Scientist: The target is Coenzyme PQQ synthesis D from Actinomycetes: MTFALAPHVTVTTTPHGLVLLDGRSGRYWMVNGTGALVLRHLLDGGTPETAASDLTARFPNAAGAVKSDVDALVSALRDAGVTAR

The starting minibinder is: MSRKEFNELFNELAELNKEDVKNEATKNPEKVKEIFKKIKEEGEDPLMALLDIHEPAKKKFGKKGIEAFARYLKLYEEFLKEEGL

Backbone model:
């Protein structure tokens, strides 16, 4: 199942990363650093698996529990209510 | 400081158009972008200035304030593209 944001959530690209805005509640989240890279990858049609591979390629010296970190990010976004599923 | 000037501009424009505050960014996009440029030229972050008005706008205007904030975020994204940032 592909990753998708809820229809009322918008994304703004900034020099610091991504800003997610819930257009119904007015809550917003700033996603910076590698989290922004992962989120952008997923929004472009990627999967948690390909996002983890992309991170490993970008940061080979920091390769650890990368897939677990990606899954944690997806879970956090889902728990925040900003995802479609 | 240009962040203070942005807050004063937003409040002034909101007072002039209190029933349709969300359209202020649409009606005066170049004025808003000019202020973003001034903030950046002063070494400050236009995104932080924009975030400063979010809670006041939401508190004062409710859903209309959230919609205004969303439009200002869109203008900021356009400004970044126009400036090559």
């Amino acid at each position: 199942m592909t990753f998708a944001l809820a229809p009322h959530v918008t994304v703004t690209t900034t020099p610091h990363g991504l800003v997610l805005l819930d257009g119904r509640s007015g809550r917003y989240w700033m996603v910076n650093g590698t989290g922004a890279l992962v989120l952008r990858h997923l929004l472009d049609g990627g999967t948690p698996e390909t996002a983890a591979s992309d991170l490993t390629a970008r940061f080979p010296n920091a390769a650890g529990a990368v897939k677990s970190d990606v899954d944690a990010l997806v879970s956090a976004l889902r728990d925040a209510g900003v995802t479609a599923r | 400081m240009s962040r203070k000037e942005f807050n004063e501009l937003f409040n002034e424009l909101a007072e002039l158009n209190k029933e349709d505050v969300k359209n202020e960014a649409t009606k005066n996009p170049e004025k808003v972008k000019e202020i973003f440029k001034k903030i950046k030229e002063e070494g400050e972050d236009p995104l932080m200035a924009l975030l400063d008005i979010h809670e006041p706008a939401k508190k004062k205007f409710g859903k209309k304030g959230i919609e205004a904030f969303a439009r200002y975020l869109k203008l900021y994204e356009e400004f970044l593209k126009e400036e090559g940032l």

Colleague: All the structures and binding outcomes here are computed predictions, not measurements.

Scientist: Take the binder changes D45S, H54F and L73Y. D45 hydrogen-bonds to target H16, H54 bonds to target G26's backbone and rests against G26 and Y28, and L73 touches target L21. Does this variant hold on as well as before?

Colleague: No, it is predicted to hold far less well, with no reliable placement. Phenylalanine cannot keep histidine's hydrogen bond and tyrosine may crowd target L21, but no change can be singled out.

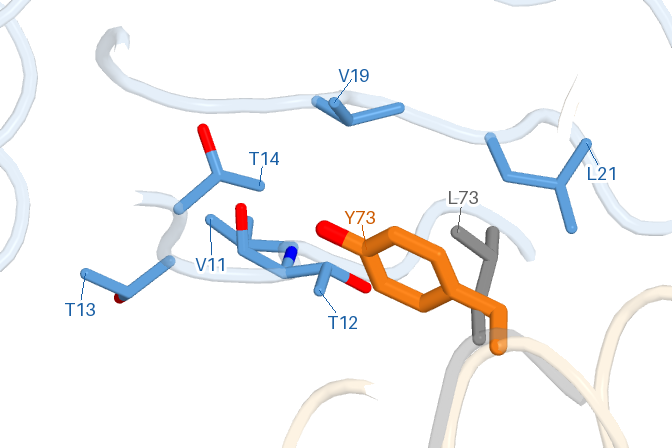
L73Y overlaid on the earlier pose near target T12, V19 and L21, with the old side chain gray, the new orange and the target blue. Here and below, any dashes link polar atoms that lie close in one sampled model; some don't hold up in repeat predictions, and the text doesn't count them.

Scientist: L51P, F69L and L73K replace one contact with target Y28 and two with L21. Stronger binder, weaker binder or no change?

Colleague: Much weaker in the prediction, with no convincing pose. Proline probably disrupts helix 3, while lysine brings charge to a nonpolar contact.

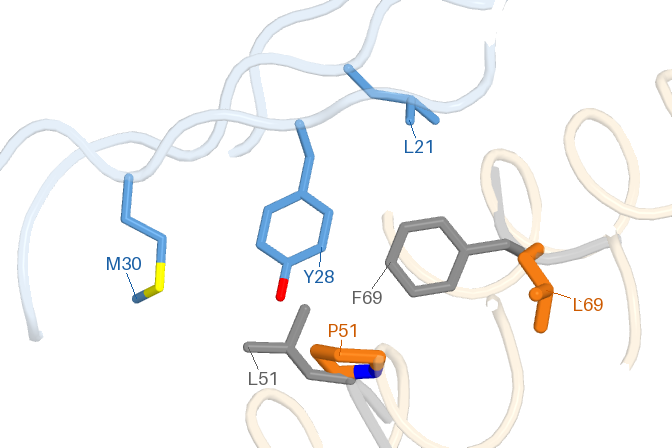
L51P and F69L overlaid on the earlier pose, with target L21, Y28 and M30.

Scientist: K63, in helix 4, has no steady target contact. What does K63Q do to the complex?

Colleague: It strengthens the modelled complex and becomes the running best. Q63 only grazes target G23 and R24, but binder K58 gains a hydrogen bond to target S25's backbone, so the benefit may be indirect.

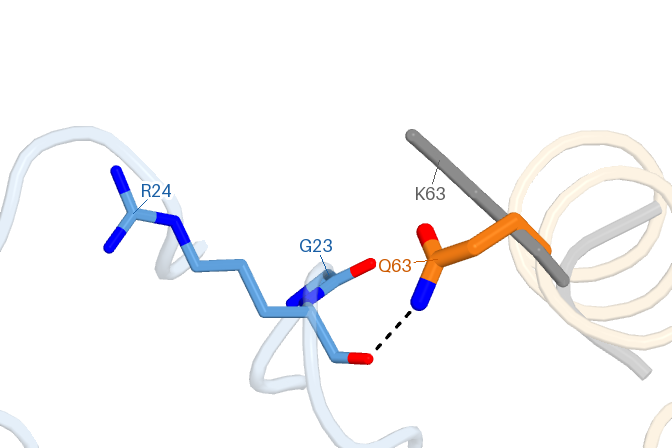
K63Q beside target G23 and R24.

Scientist: Is A49V with H54Y an upgrade or a downgrade? Both are in helix 3, where A49 has no regular contact and H54 meets target G26 and Y28.

Colleague: A predicted upgrade, and both carry forward. V49 makes no steady contact, while Y54 keeps histidine's packing and backbone bond. Binder K58 trades its bond to target S25 for packing against G26. The larger ring may cover the glycine better, though its effect isn't isolated.

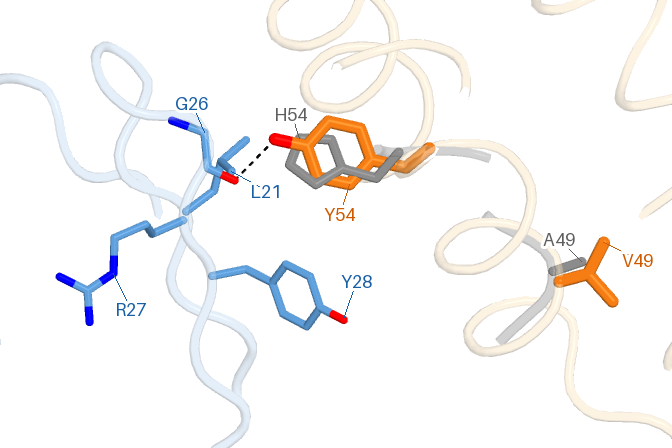
H54Y and A49V, with target G26, R27 and Y28.

Scientist: E55 skims target Y28, and I66 in helix 4 lies against target G23 and G26. Does the hold survive E55M with I66S?

Colleague: No, predicted binding falls sharply, and the placement becomes uncertain. Glycines leave the target's backbone exposed, and serine may be too small to cover it.

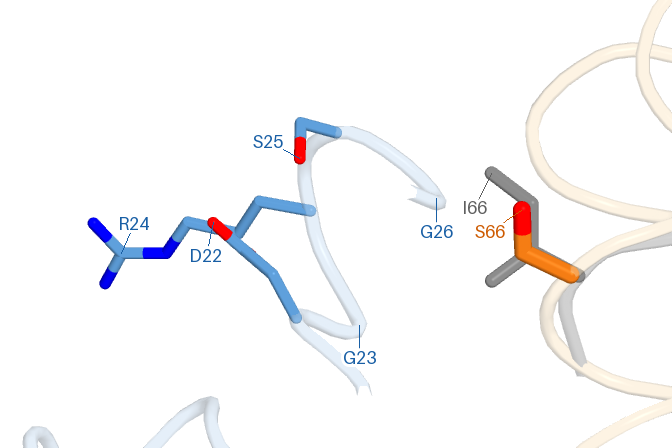
I66S beside target residues D22 through G26.

Scientist: How would you classify E42N, L51I and A70K together? E42 has no steady contact, L51 touches target Y28, and A70 just reaches target L21.

Colleague: As a stronger predicted binder, and the new running best. N42 adds no contact, I51 stays against Y28, and K70 lies across target T10 and L21. Binder E55 and K58 gain hydrogen bonds to target Y28 and the S25 backbone, respectively. Lysine's long hydrocarbon stem may supply packing that alanine cannot, but the gain belongs to the set.

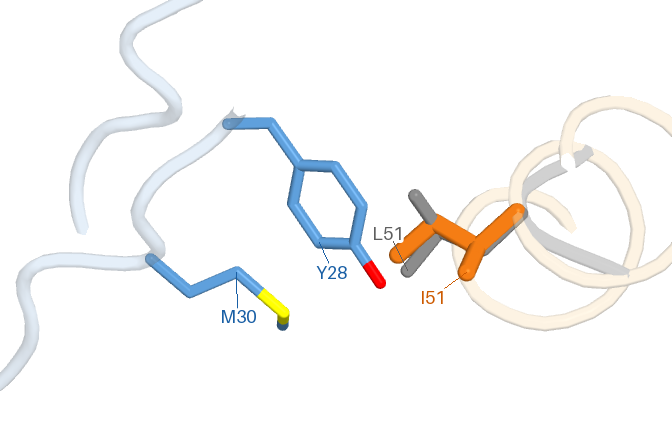
L51I beside target Y28 and M30.

Scientist: What do L47V, F69E and L73K do to the complex? L47 touches target T14 and V19, F69 touches target L21, and L73 now meets both T12 and L21.

Colleague: They greatly weaken it in the prediction, leaving no dependable pose. Burying two charges beside target L21 is probably costly.

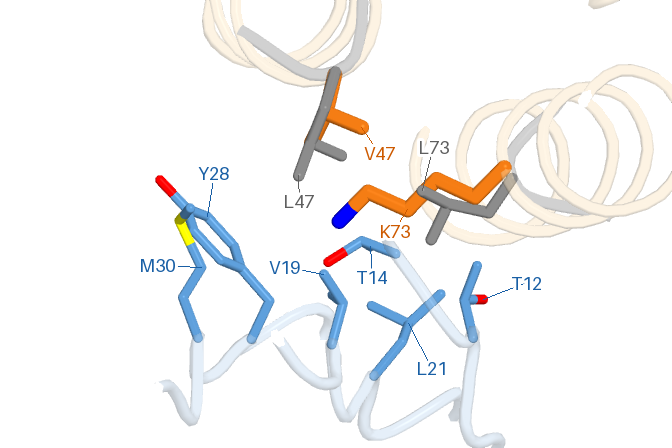
L47V and L73K overlaid on the earlier pose, with target T12, T14, V19 and L21.

Scientist: And N17I, I51H and L73K: upgrade or downgrade? N17 has no steady contact, I51 rests on target Y28, and L73 on target T12 and L21.

Colleague: A large predicted downgrade. The binder docks differently, with H51 brushing target P15 and neither I17 nor K73 engaged. Making two nonpolar contacts polar may undo the original fit.

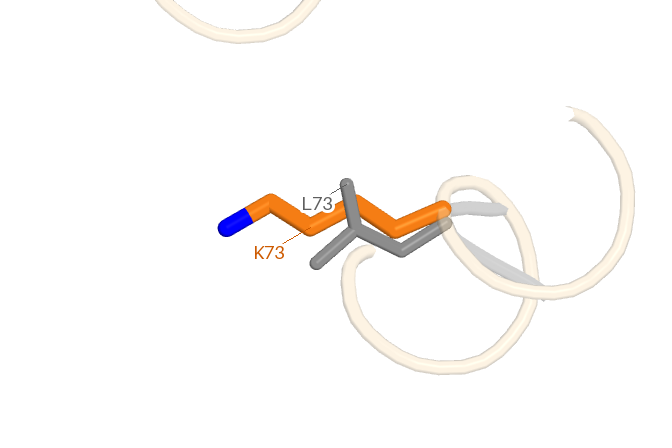
L73K, with the earlier binder overlaid on the variant's pose.

Scientist: Q63 now bonds to target G23's backbone, while I66 covers G23 and G26. With Q63K and I66S, does the binder hold as well?

Colleague: No, its computed hold is far poorer. K63 disengages, and S66 only skims target L21, G23 and G26. Binder K58 loses its bond to target S25, and binder L73 leaves L21, suggesting that the loosening spreads.

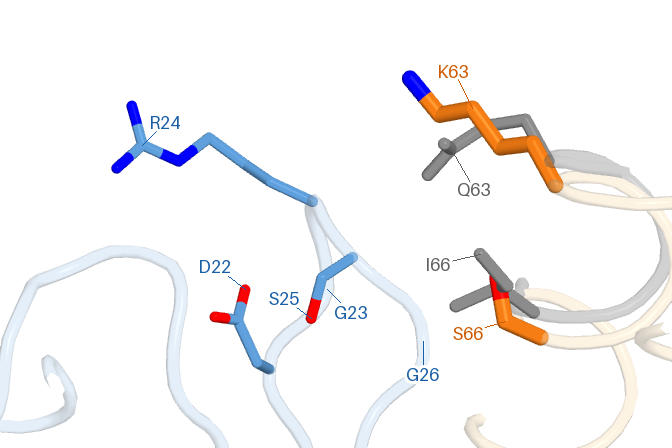
I66S and Q63K near target G23, R24 and G26.

Scientist: M48 grazes target M30, F69 touches target L21, and E77 meets target T12 and hydrogen-bonds to T13's side chain and backbone. With M48H, F69L and E77R, is binding stronger, weaker or unchanged?

Colleague: Weaker, as modelled. H48 settles against M30, L69 keeps L21, and binder L47 shifts from target T14 to M30. R77 merely brushes T12. Arginine cannot accept hydrogen bonds as glutamate does, which may contribute.

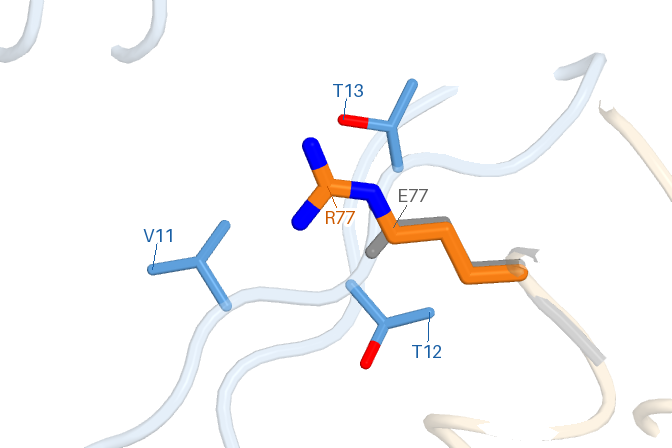
E77R beside target V11, T12 and T13.

Scientist: What does I66S do alone, replacing the isoleucine over target G23 and G26?

Colleague: It greatly weakens the predicted complex. Serine hardly reaches those glycines or target L21, and binder Q63 loses its bond to G23. This change is damaging by itself, probably because that surface needs nonpolar bulk.

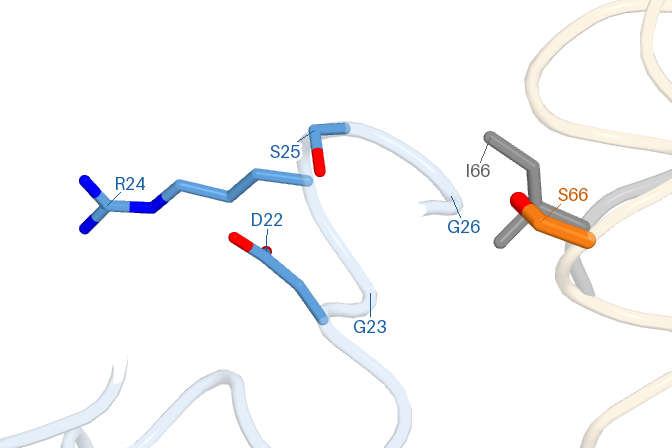
I66S with target G23, S25 and G26.

Scientist: Are E55V, F69Q and L73I a step up or down? E55 bonds to target Y28, F69 touches target L21, and L73 touches T12 and L21.

Colleague: A big step down in predicted binding, without a trustworthy pose. Valine cannot make that hydrogen bond, and polar glutamine probably suits L21 poorly.

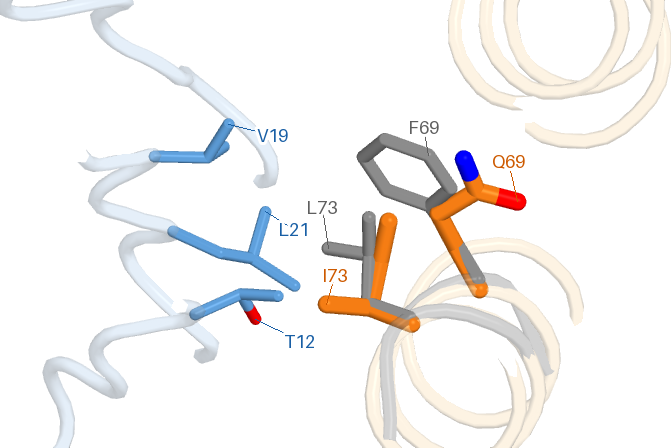
L73I and F69Q overlaid on the earlier pose, with target T12, V19 and L21.

Scientist: M48 only brushes target M30. Does the M48Q variant hold as well?

Colleague: Yes, about as well in the prediction. Q48 has no steady contact, so that light touch seems dispensable. The running best keeps methionine.

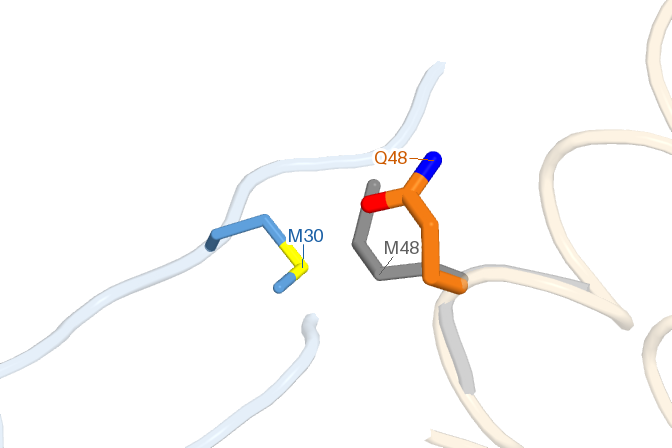
M48Q with target M30.

Scientist: L80 rests against target P15. Is L80V stronger, weaker or no different?

Colleague: No real predicted difference, so it isn't kept. V80 still meets P15, and binder Y76 gains contact there, perhaps compensating for the shorter side chain.

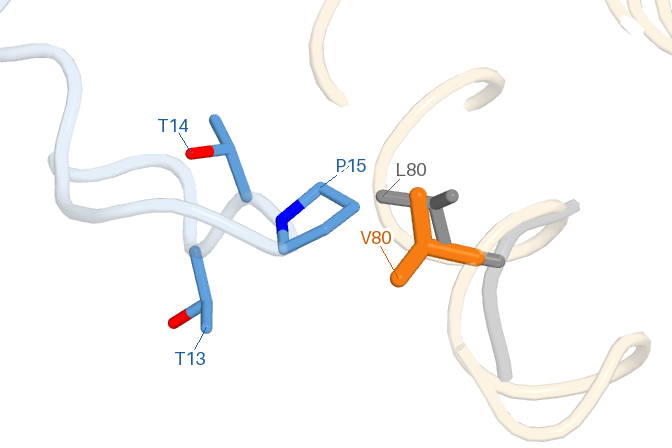
L80V beside target T13, T14 and P15.

Scientist: How do T26S, K58E and L73K affect the complex? Binder T26 has no steady contact, K58 bonds to target S25 and touches G26, and L73 meets target T12 and L21.

Colleague: The modelled complex is far weaker, with no clear placement. Glutamate cannot donate lysine's hydrogen bond, and charge at 73 is again a suspect, though never tested alone.

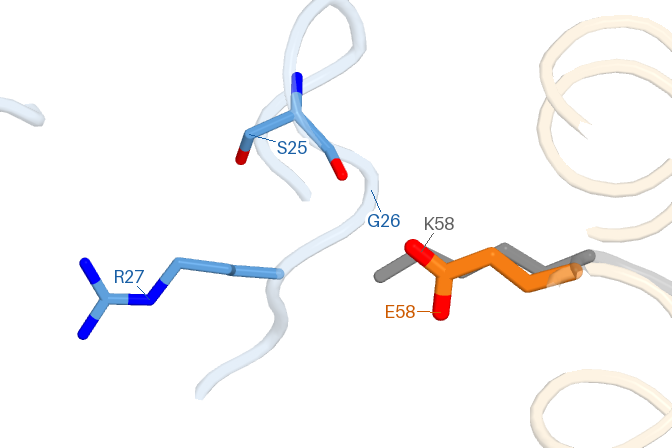
K58E overlaid on the earlier pose, with target S25, G26 and R27.

Scientist: L47 sits on target T14 and V19, and E67 grazes target G23. Is L47Y with E67D an upgrade or a downgrade?

Colleague: A steep computed downgrade, although binder D45 regains its bond to target H16. Y47 keeps V19 but exchanges T14 for target M30, while D67 still grazes G23. The ring may fit poorly in leucine's space.

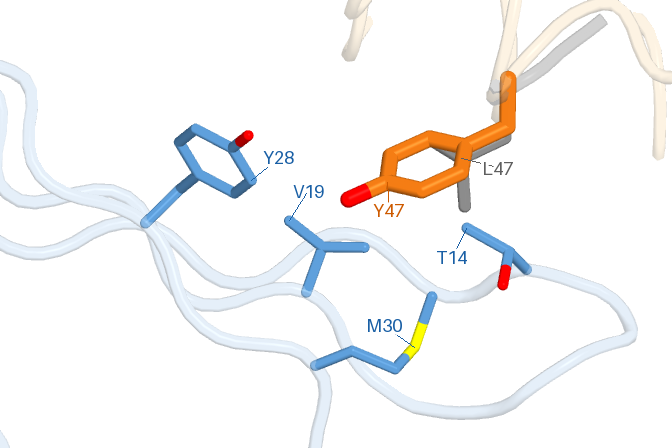
L47Y among target T14, V19, Y28 and M30.

Scientist: I66 covers target G23 and G26, and F69 meets target L21. Does the hold survive I66Y with F69M?

Colleague: No, it is expected to be much weaker. Y66 keeps G23 but leaves G26 for L21, which binder M69 and Y54 also touch. Binder M48 gains packing on target M30, but K70 loses target L21 and K58 loses its S25 bond. The new ring may displace its neighbours.

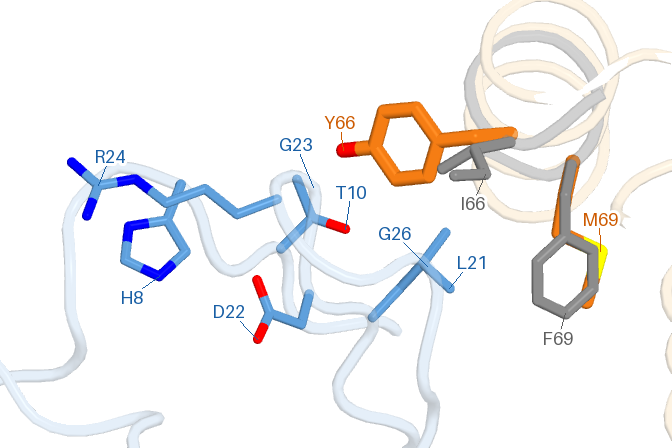
I66Y and F69M near target L21, G23 and G26.

Scientist: Where do L47F, Y54E and K70G fall: stronger, weaker or unchanged? L47 meets target T14 and V19, Y54 target G26 and Y28, and K70 target T10 and L21.

Colleague: Far weaker, by prediction. F47 touches target H16, V19 and M30, while E54 and G70 scarcely reach G26 and L21, respectively. Binder D45 bonds to H16, but binder E55 and K58 lose their hydrogen bonds. Lost packing at 54 and 70 plausibly outweighs the additions.

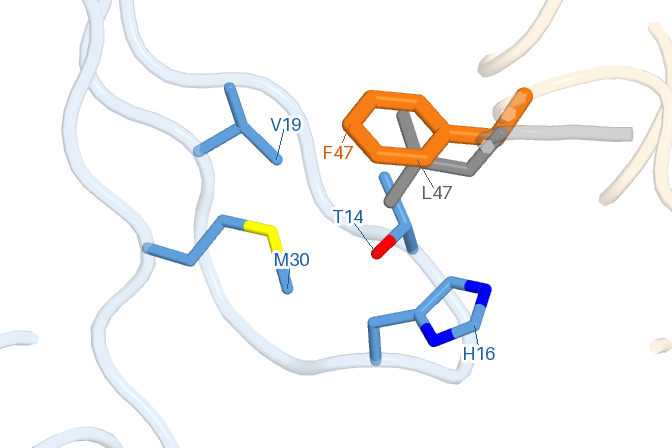
L47F among target T14, H16, V19 and M30.

Scientist: What do E67K and K70R do to the complex? E67 skims target G23, and K70 spans target T10 and L21.

Colleague: Nothing notable is predicted, and the running best stands. K67 makes no steady contact, and R70 keeps both of lysine's, suggesting that either long side chain serves.

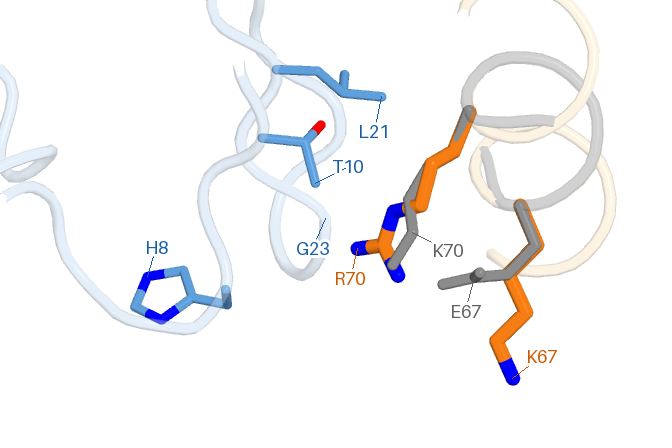
K70R and E67K, with target T10, L21 and G23.

Scientist: Which design is best overall?

Colleague: The one carrying E42N, A49V, L51I, H54Y, K63Q and A70K, with a confidently modelled interface and far better predicted binding than the start: MSRKEFNELFNELAELNKEDVKNEATKNPEKVKEIFKKIKENGEDPLMVLIDIYEPAKKKFGQKGIEAFKRYLKLYEEFLKEEGL

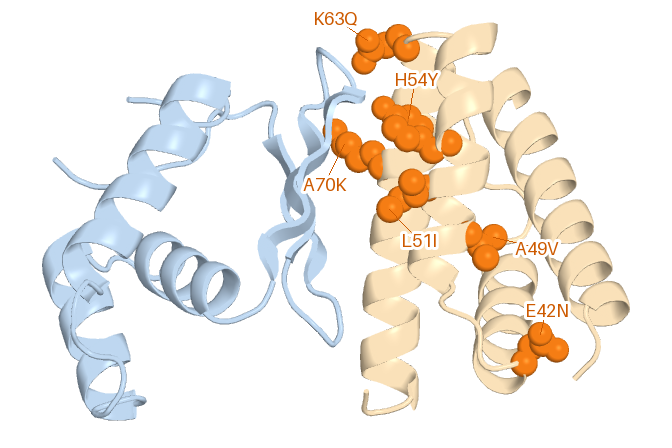
The final complex, with the target pale blue, the binder pale orange and side chains that differ from the start as orange spheres.

Scientist: What does this target want from a binder?

Colleague: The predictions favor nonpolar packing from helices 3 and 4 against its strands: L47 on target T14 and V19, I51 on target Y28, F69 and L73 around target L21, and Y76 on T14. They also favor Y54 over target G26, I66 across target G23 and G26, and lysine or arginine at 70. Around that packing, binder E55 and E77 hydrogen-bond to target Y28 and T13, and binder K58 and Q63 to the backbone of target S25 and G23.

Binder positions 48 and 80 tolerate glutamine and valine, respectively. The clearest thing to avoid is serine at 66. Charged or polar residues at 69 and 73, aromatic rings at 47 or 66, and charge reversals at 58 or 77 also look unfavorable, though that evidence comes only from combined changes.